Nanobody variants against an Ada metal-binding domain protein

The starting design is a 115-residue nanobody that sits against an Ada DNA repair metal-binding domain-containing protein from Actinomycetota, using its framework as well as all three CDR loops. All structures here are computed, and every effect on binding is a prediction, not a measurement.

Target sequence: MPGATVILMSLMITAMRRSIWLLLIGAVGGVAWGWWRDHNAPPSPSAPPEWPPLEPVTVEPVADVAHWVPSNDDGSCPPNHPIKANDKSNIFHVPGGRFYERTKAERCYQTAEAALADGYRKAKA

Starting nanobody: QLQLVESGGGLVQAGGSMRLSCAASRNVIFNGQGWHRQAPGKQRELVAKITVTGIRYADSVKGRFTISRDNTKNTVYLQMNSLKVEDTAVYYCAAVDYYTYEDYWGQGTQVTVSS

Here is the predicted structure of the unmutated complex.
């Protein structure tokens, strides 16, 4: 008469194995997530900027977060990098500025702060 | 008032070398210092600059020109080697103030490269 008892014990062991697998998958996923965050974290800010800057620590760059890109052939900038930097004047222009549309950029910056760090002056208009 | 004073220009033979200097009249922190040039009939162009992010050269001068800065001075130098006739221009020193974002330009120094 032990058949029902053996079946119940087998189902319990299977359920425990499935629960252990779920816990292991969660732990592996958490470790992989933590590892991924650690390898993709931005570098810590260094001491005040030096001239010339120290060689950067080798980290894998984030593919979509370039501080600047080259301008299009007509001197325009793509939407993700709207700050037009002109090397002739050493001035950068932001969208909505008086001269923004007619400015032919050599570099397109993601932010005004990135253009400032590359030694451009902000347009006054 | 901050002034940029250029020195070192003149006449030089092709293949020769020349060193330009640019001194600031006050001790000011700049987010960028460097050199632009304007040849006759052309637009002004960047030659080299030292910024917070590093050193940048125009493609036409890479490997021939070297920009440097004295760590204790407001002086930037441009060493120009293997000069070509195409390098003939007025060379302007330029700087951008770190705090105010104002730019400053020197009066320019003529560099003439003869063949």
């Amino acid at each position: 008469m032990p058949g029902a008892t053996v079946i119940l014990m087998s189902l319990m062991i299977t359920a425990m194995r499935r629960s252990i697998w779920l816990l292991l998958i969660g732990a592996v996923g958490g470790v992989a997530w933590g590892w991924w965050r650690d390898h993709n974290a931005p570098p810590s800010p260094s001491a005040p900027p030096e001239w010339p800057p120290l060689e950067p620590v080798t980290v894998e760059p984030v593919a979509d977060v370039a501080h600047w890109v080259p301008s299009n052939d007509d001197g325009s900038c793509p939407p993700n990098h709207p700050i037009k930097a002109n090397d002739k004047s050493n001035i950068f222009h932001v969208p909505g500025g008086r001269f923004y549309e007619r400015t032919k950029a050599e570099r397109c910056y993601q932010t005004a702060e990135a253009a400032l760090a590359d030694g451009y002056r902000k347009a006054k208009a | 008032q901050l002034q940029l004073v250029e020195s070192g220009g003149g006449l030089v033979q092709a293949g020769g070398s020349m060193r330009l200097s640019c001194a600031a009249s006050r001790n000011v922190i700049f987010n960028g210092q460097g050199w632009h040039r304007q040849a006759p009939g052309k637009q002004r162009e960047l030659v080299a600059k030292i910024t917070v992010t590093g050193i940048r050269y125009a493609d036409s001068v890479k490997g021939r020109f070297t920009i440097s800065r004295d760590n204790t001075k407001n002086t930037v130098y441009l060493q120009m080697n293997s000069l070509k006739v195409e390098d003939t221009a007025v060379y302007y020193c330029a700087a951008v103030d770190y705090y105010t974002y104002e730019d400053y330009w020197g009066q320019g120094t003529q560099v003439t490269v003869s063949s």

Residues are numbered sequentially along each chain, not by an antibody scheme. CDR2 meets the target's helical residues A117 and D118, while its K49 and R56 also reach target N90 and D87, respectively. CDR1 and CDR3 both touch target L116, and CDR3 extends over the loop residues Y120 and R121 beyond it. The framework rests against target D87, K88 and N90. Each variant is made from the best design so far and compared with it, and its changes are kept only where stated.

1. R56A, in CDR2, is predicted to be damaging. The arginine forms a salt bridge with target D87, hydrogen-bonds to target Y120 and lies against target R107 despite their like charges. Alanine has neither the reach nor the charge for this, which probably explains why the variant has no reliable pose.

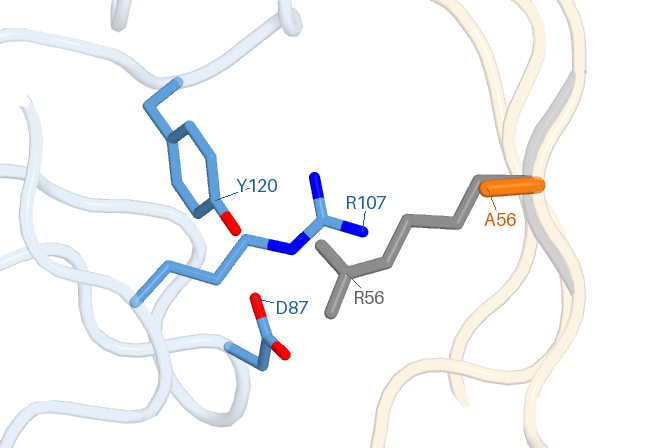
R56A beside target D87, R107 and Y120, with the old side chain in gray, the new one in orange and target residues in blue. These views use one predicted model apiece and draw its polar contacts as dashes; the discussion ignores those that don't recur across predictions.

2. With K49H+R56L, both in CDR2, predicted affinity decreases. K49 donates hydrogen bonds to target N90 and the backbone of target D118. Histidine may be too short to span them, and leucine cannot replace the polar bonds of R56. The binding arrangement becomes uncertain, and either change could be responsible.

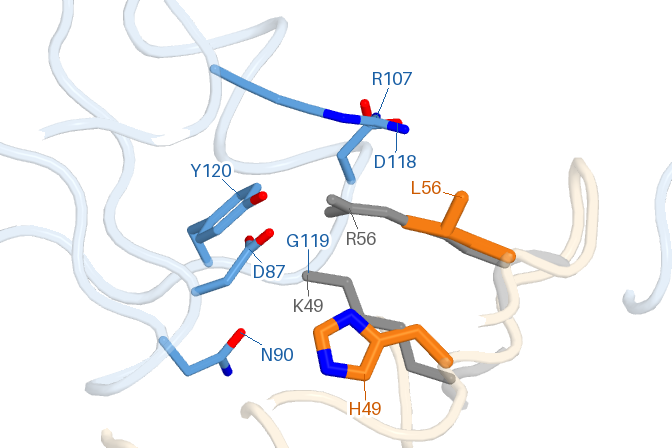
K49H+R56L with target D87, N90, R107, D118 and Y120.

3. N31L+G32Q, in CDR1, lowers predicted affinity. N31 hydrogen-bonds to the backbone of target L116, while G32 only grazes target W51 and G119. Leucine removes a polar side chain, and glutamine adds bulk where there may be little room, though no dependable pose emerges to confirm either explanation.

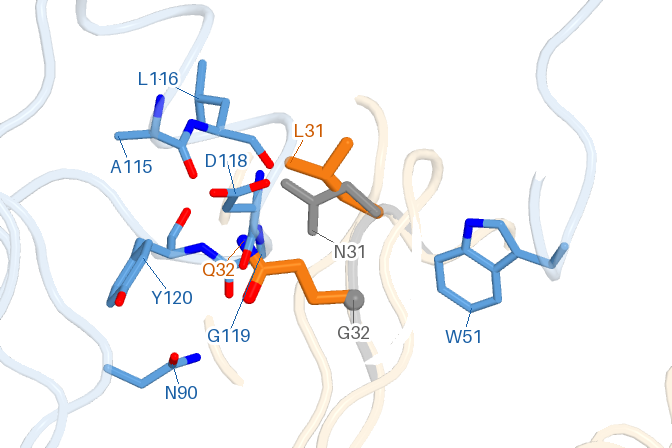
N31L+G32Q near target W51, L116 and G119.

4. R56L+Y101K is predicted to be damaging. Y101, in CDR3, rests on target L116, and lysine brings a positive charge to that nonpolar contact. The complex cannot be placed reliably. Losing the R56 salt bridge could be enough to explain this, so the variant says little about lysine itself.

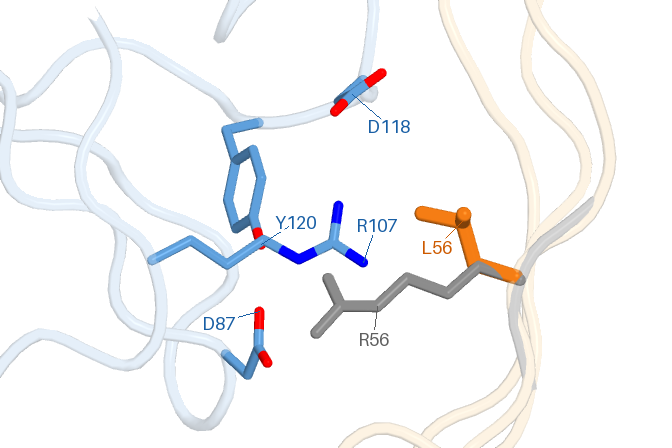
R56L with target D87, R107, D118 and Y120.

5. Y101Q is predicted to be advantageous, and the variant becomes the best design so far. Glutamine lies against target L116 as tyrosine does, so this contact does not require an aromatic ring. The nanobody shifts on the target, but the contacts do not explain the gain.

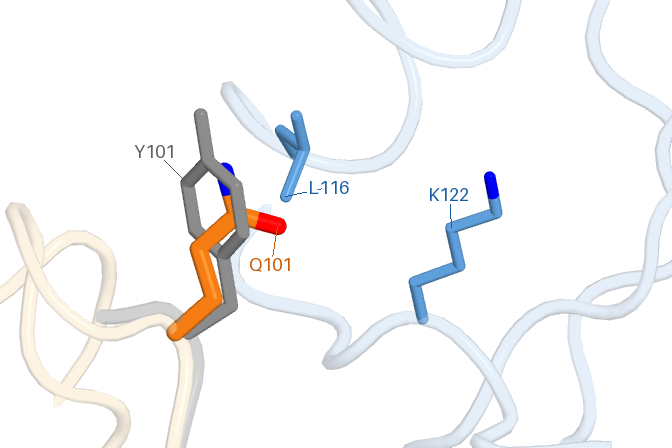
Y101Q beside target L116 and K122.

6. For V96Y+Q101W, both in CDR3, predicted affinity decreases. Tyrosine keeps valine's contact with target R121 and adds target G119, while tryptophan spreads from target L116 onto A112 and K122. The pose moves, and framework E45 and L46 gain contacts with target K88, L46 also touching N90. However, framework H36 loses target D87 and N90, and Q43 loses target K88. The larger rings may push the nanobody into a less favorable fit.

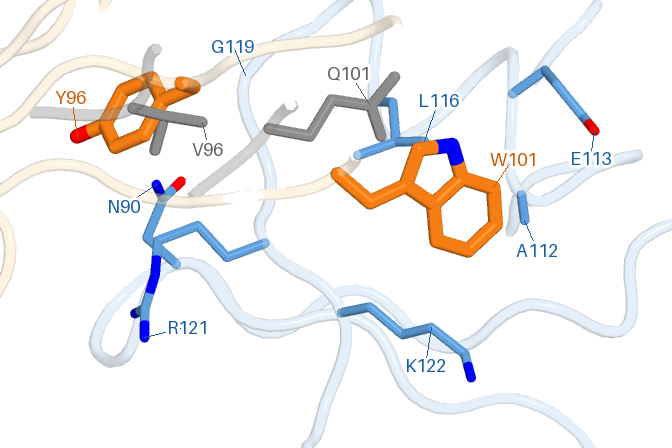
V96Y+Q101W among target A112, L116, G119, R121 and K122.

7. G32L+T53S is predicted to be severely damaging. T53, in CDR2, touches target A117 and hydrogen-bonds to target D118. Serine retains the hydroxyl but lacks the methyl group, while leucine may crowd the space between binder position 32 and target G119. The model finds no convincing pose, and the two effects cannot be separated.

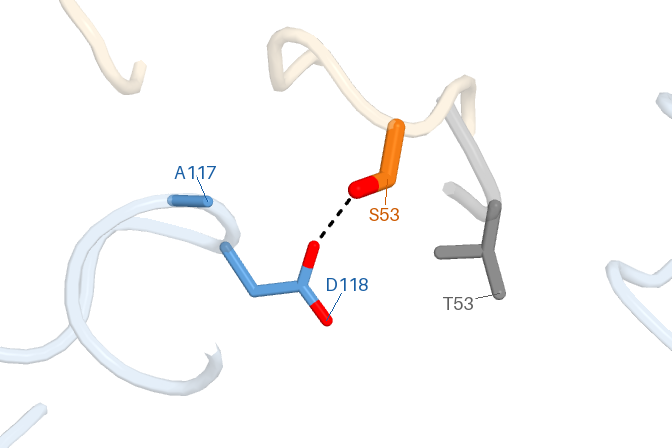
T53S next to target A117 and D118.

8. Predicted affinity decreases sharply with T51L+D103L. In CDR2, T51 sits against target D118, and in CDR3, D103 forms a salt bridge with target R121. Both changes offer a hydrocarbon side chain to a charged partner, a plausible reason why the variant has no well-defined placement.

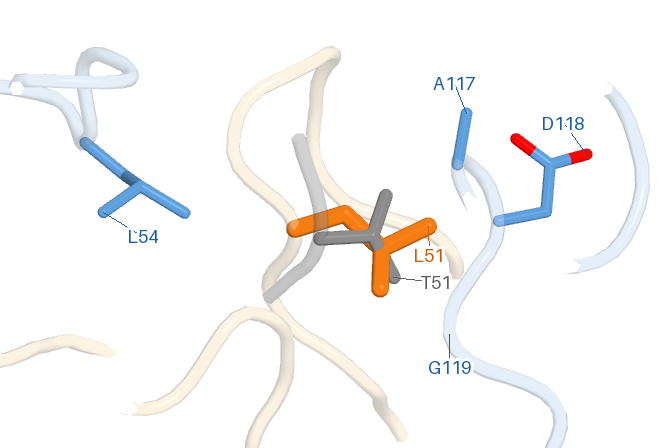
T51L with target L54, A117, D118 and G119.

9. R56H+Y98I brings a large decrease in predicted affinity. Histidine is shorter than arginine and mostly neutral, so it is unlikely to preserve the salt bridge to target D87. Y98, in CDR3, has no consistent target contact, although replacing it could alter the loop. The resulting pose is unreliable.

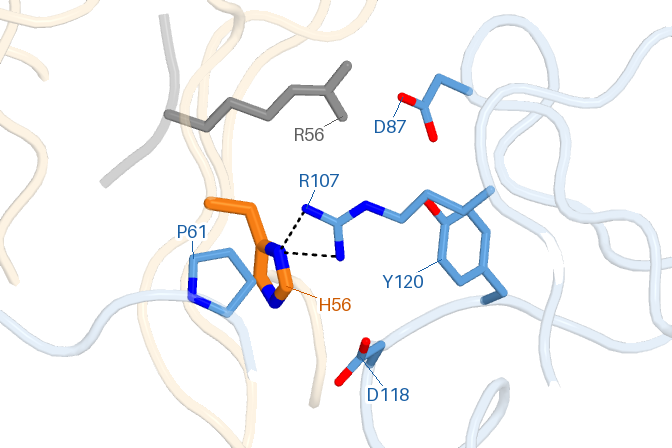
R56H near target D87, R107 and Y120.

10. With I29L+V52L, predicted affinity increases, and both changes are carried forward. Position 29, in CDR1, makes no lasting target contact with either residue. In CDR2, L52 keeps valine's packing and backbone-to-backbone hydrogen bond with target A117. As the pose adjusts, binder N31 and Y98 settle against target L116, and N31 gains a hydrogen bond to the backbone of target Y120. The benefit may therefore be indirect, and it cannot be assigned to either change alone.

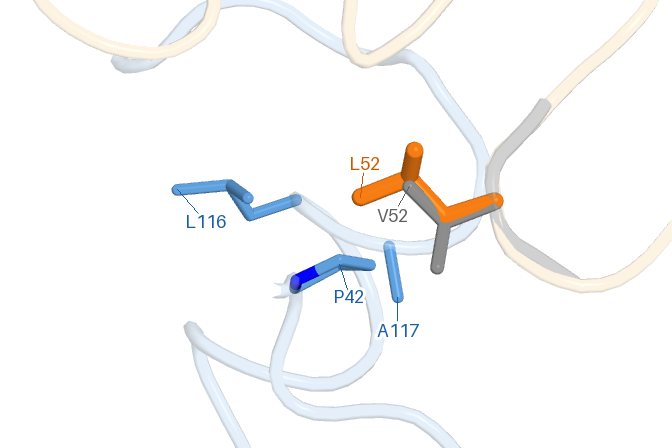
V52L beside target P42, L116 and A117.

11. Y98F+Q101E, in CDR3, is predicted to be advantageous and gives the new best design so far. Without its hydroxyl, the ring at 98 moves from target L116 to target P45, a loop proline suited to aromatic packing. Q101 by now hydrogen-bonds to the backbone of target K122, whereas E101 lies along target L116. The pose shifts, costing binder N31 its hydrogen bonds to the target backbone and binder T51 a contact with target G119. These exchanges do not show which change matters more.

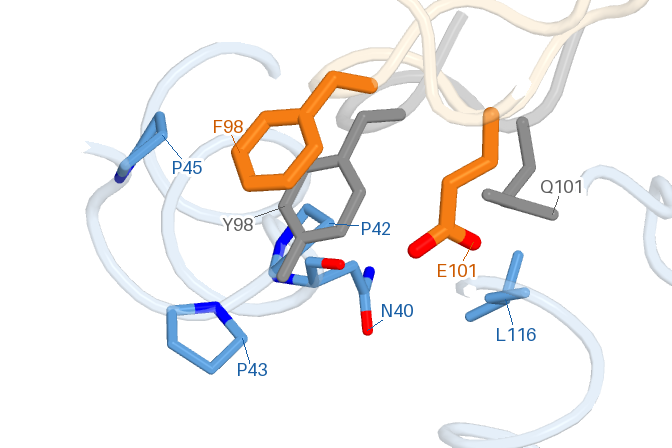
Y98F+Q101E with target P42, P43, P45 and L116.

12. T51W+L52W, in CDR2, is predicted to be highly damaging. These positions sit directly on the target helix, T51 against D118 and L52 against A117. Adjacent tryptophans are probably too bulky to allow the close backbone hydrogen bond to A117, and no clear binding mode remains.

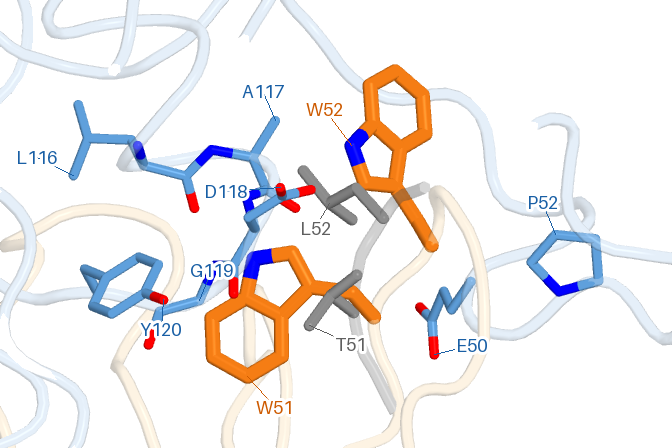
T51W+L52W near target L116, A117, D118 and G119.

13. With G32D+K49T, predicted affinity decreases greatly. Aspartate puts bulk and charge where glycine just brushes target G119. Threonine is likely too short to reproduce lysine's hydrogen bonds to target N90 and D118. Either could account for the lack of a trustworthy pose.

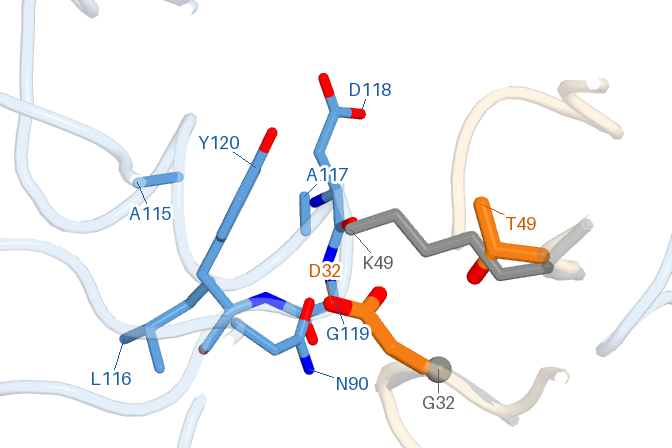
G32D+K49T with target N90, D118 and G119.

14. Y99V+D103Y, in CDR3, is predicted to be very damaging. Y99 has no regular partner on the target, whereas D103 pairs with target R121. The pose becomes uncertain, as it does in the variant containing D103L. Loss of the negative charge is the likely common cause, though neither variant isolates it.

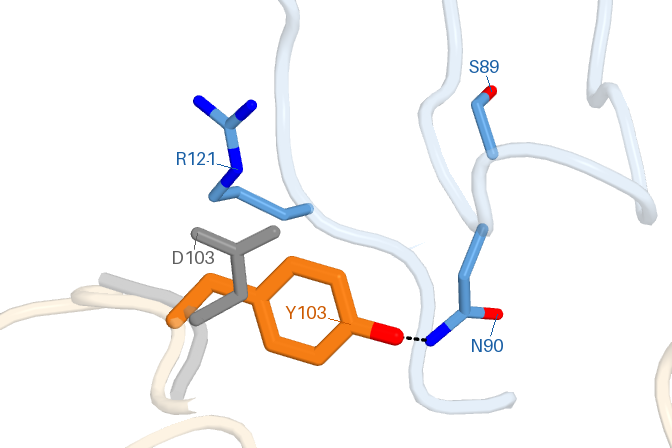
D103Y beside target S89, N90 and R121.

15. I50Y+V96T causes a steep decrease in predicted affinity. In CDR2, I50 has no persistent contact at this stage, but tyrosine lies on target D118. V96 covers target Y120 and R121, whereas the similarly sized but polar threonine only skims target L54. The nanobody adopts a different pose, so these new contacts may be a result of the rearrangement as much as its cause.

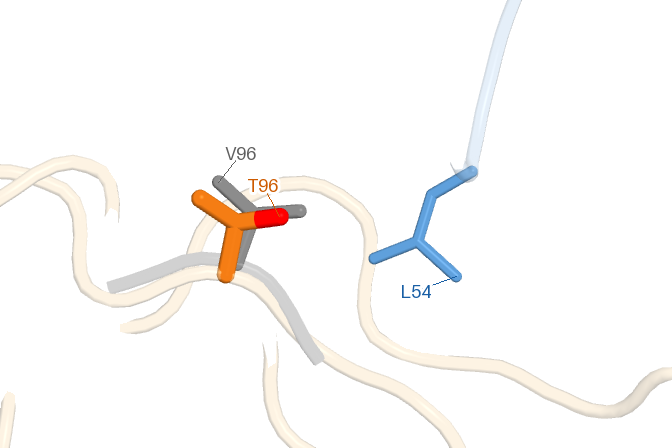
V96T with target L54.

16. K49S+R56M is predicted to be strongly damaging. Serine lacks lysine's reach toward target N90 and D118, and methionine, though long, cannot form a salt bridge with target D87. No reliable complex emerges, suggesting that this part of CDR2 needs length and positive charge together.

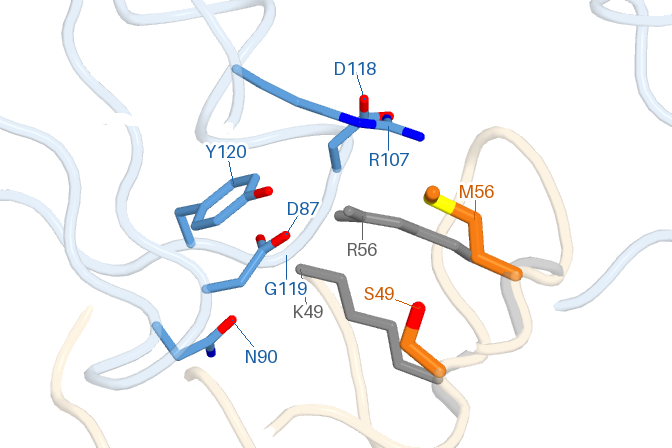
K49S+R56M among target D87, N90, R107, D118 and Y120.

The best design overall is variant 11, which carries I29L+V52L+Y98F+Y101E relative to the start. Its predicted affinity is much higher than that of the starting design, and its interface is modeled with confidence.

Final nanobody: QLQLVESGGGLVQAGGSMRLSCAASRNVLFNGQGWHRQAPGKQRELVAKITLTGIRYADSVKGRFTISRDNTKNTVYLQMNSLKVEDTAVYYCAAVDFYTEEDYWGQGTQVTVSS

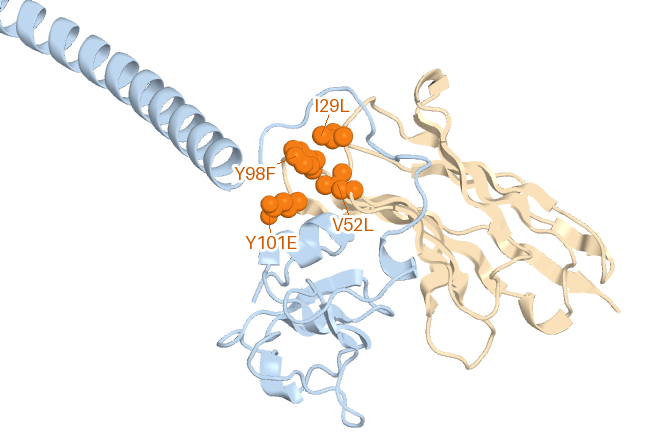
The whole final complex, with the target in pale blue, the binder in pale orange and side chains that differ from the start as orange spheres.

For this target, the predictions favor a binder with well-placed charges: R56 facing target D87 and Y120, K49 spanning target N90 and D118, and D103 paired with target R121. In the final model, E102 also forms a salt bridge with target K124, while framework H36, Q43 and R44 hold the target's D87 to N90 stretch.

Against the target helix, the predictions favor modest side chains, with threonines at binder positions 51 and 53 and leucine at 52. In CDR3, the preferred combination is valine at 96 over target Y120 and R121, phenylalanine at 98 against target P45, and glutamate at 101 along target L116, where glutamine also does better than tyrosine. The predictions argue against removing the charges at 49, 56 or 103, replacing G32, or crowding positions 50 to 52 and 96 with aromatic rings. Only R56A and Y101Q are tested alone, so the other preferences rest on paired changes and are less certain.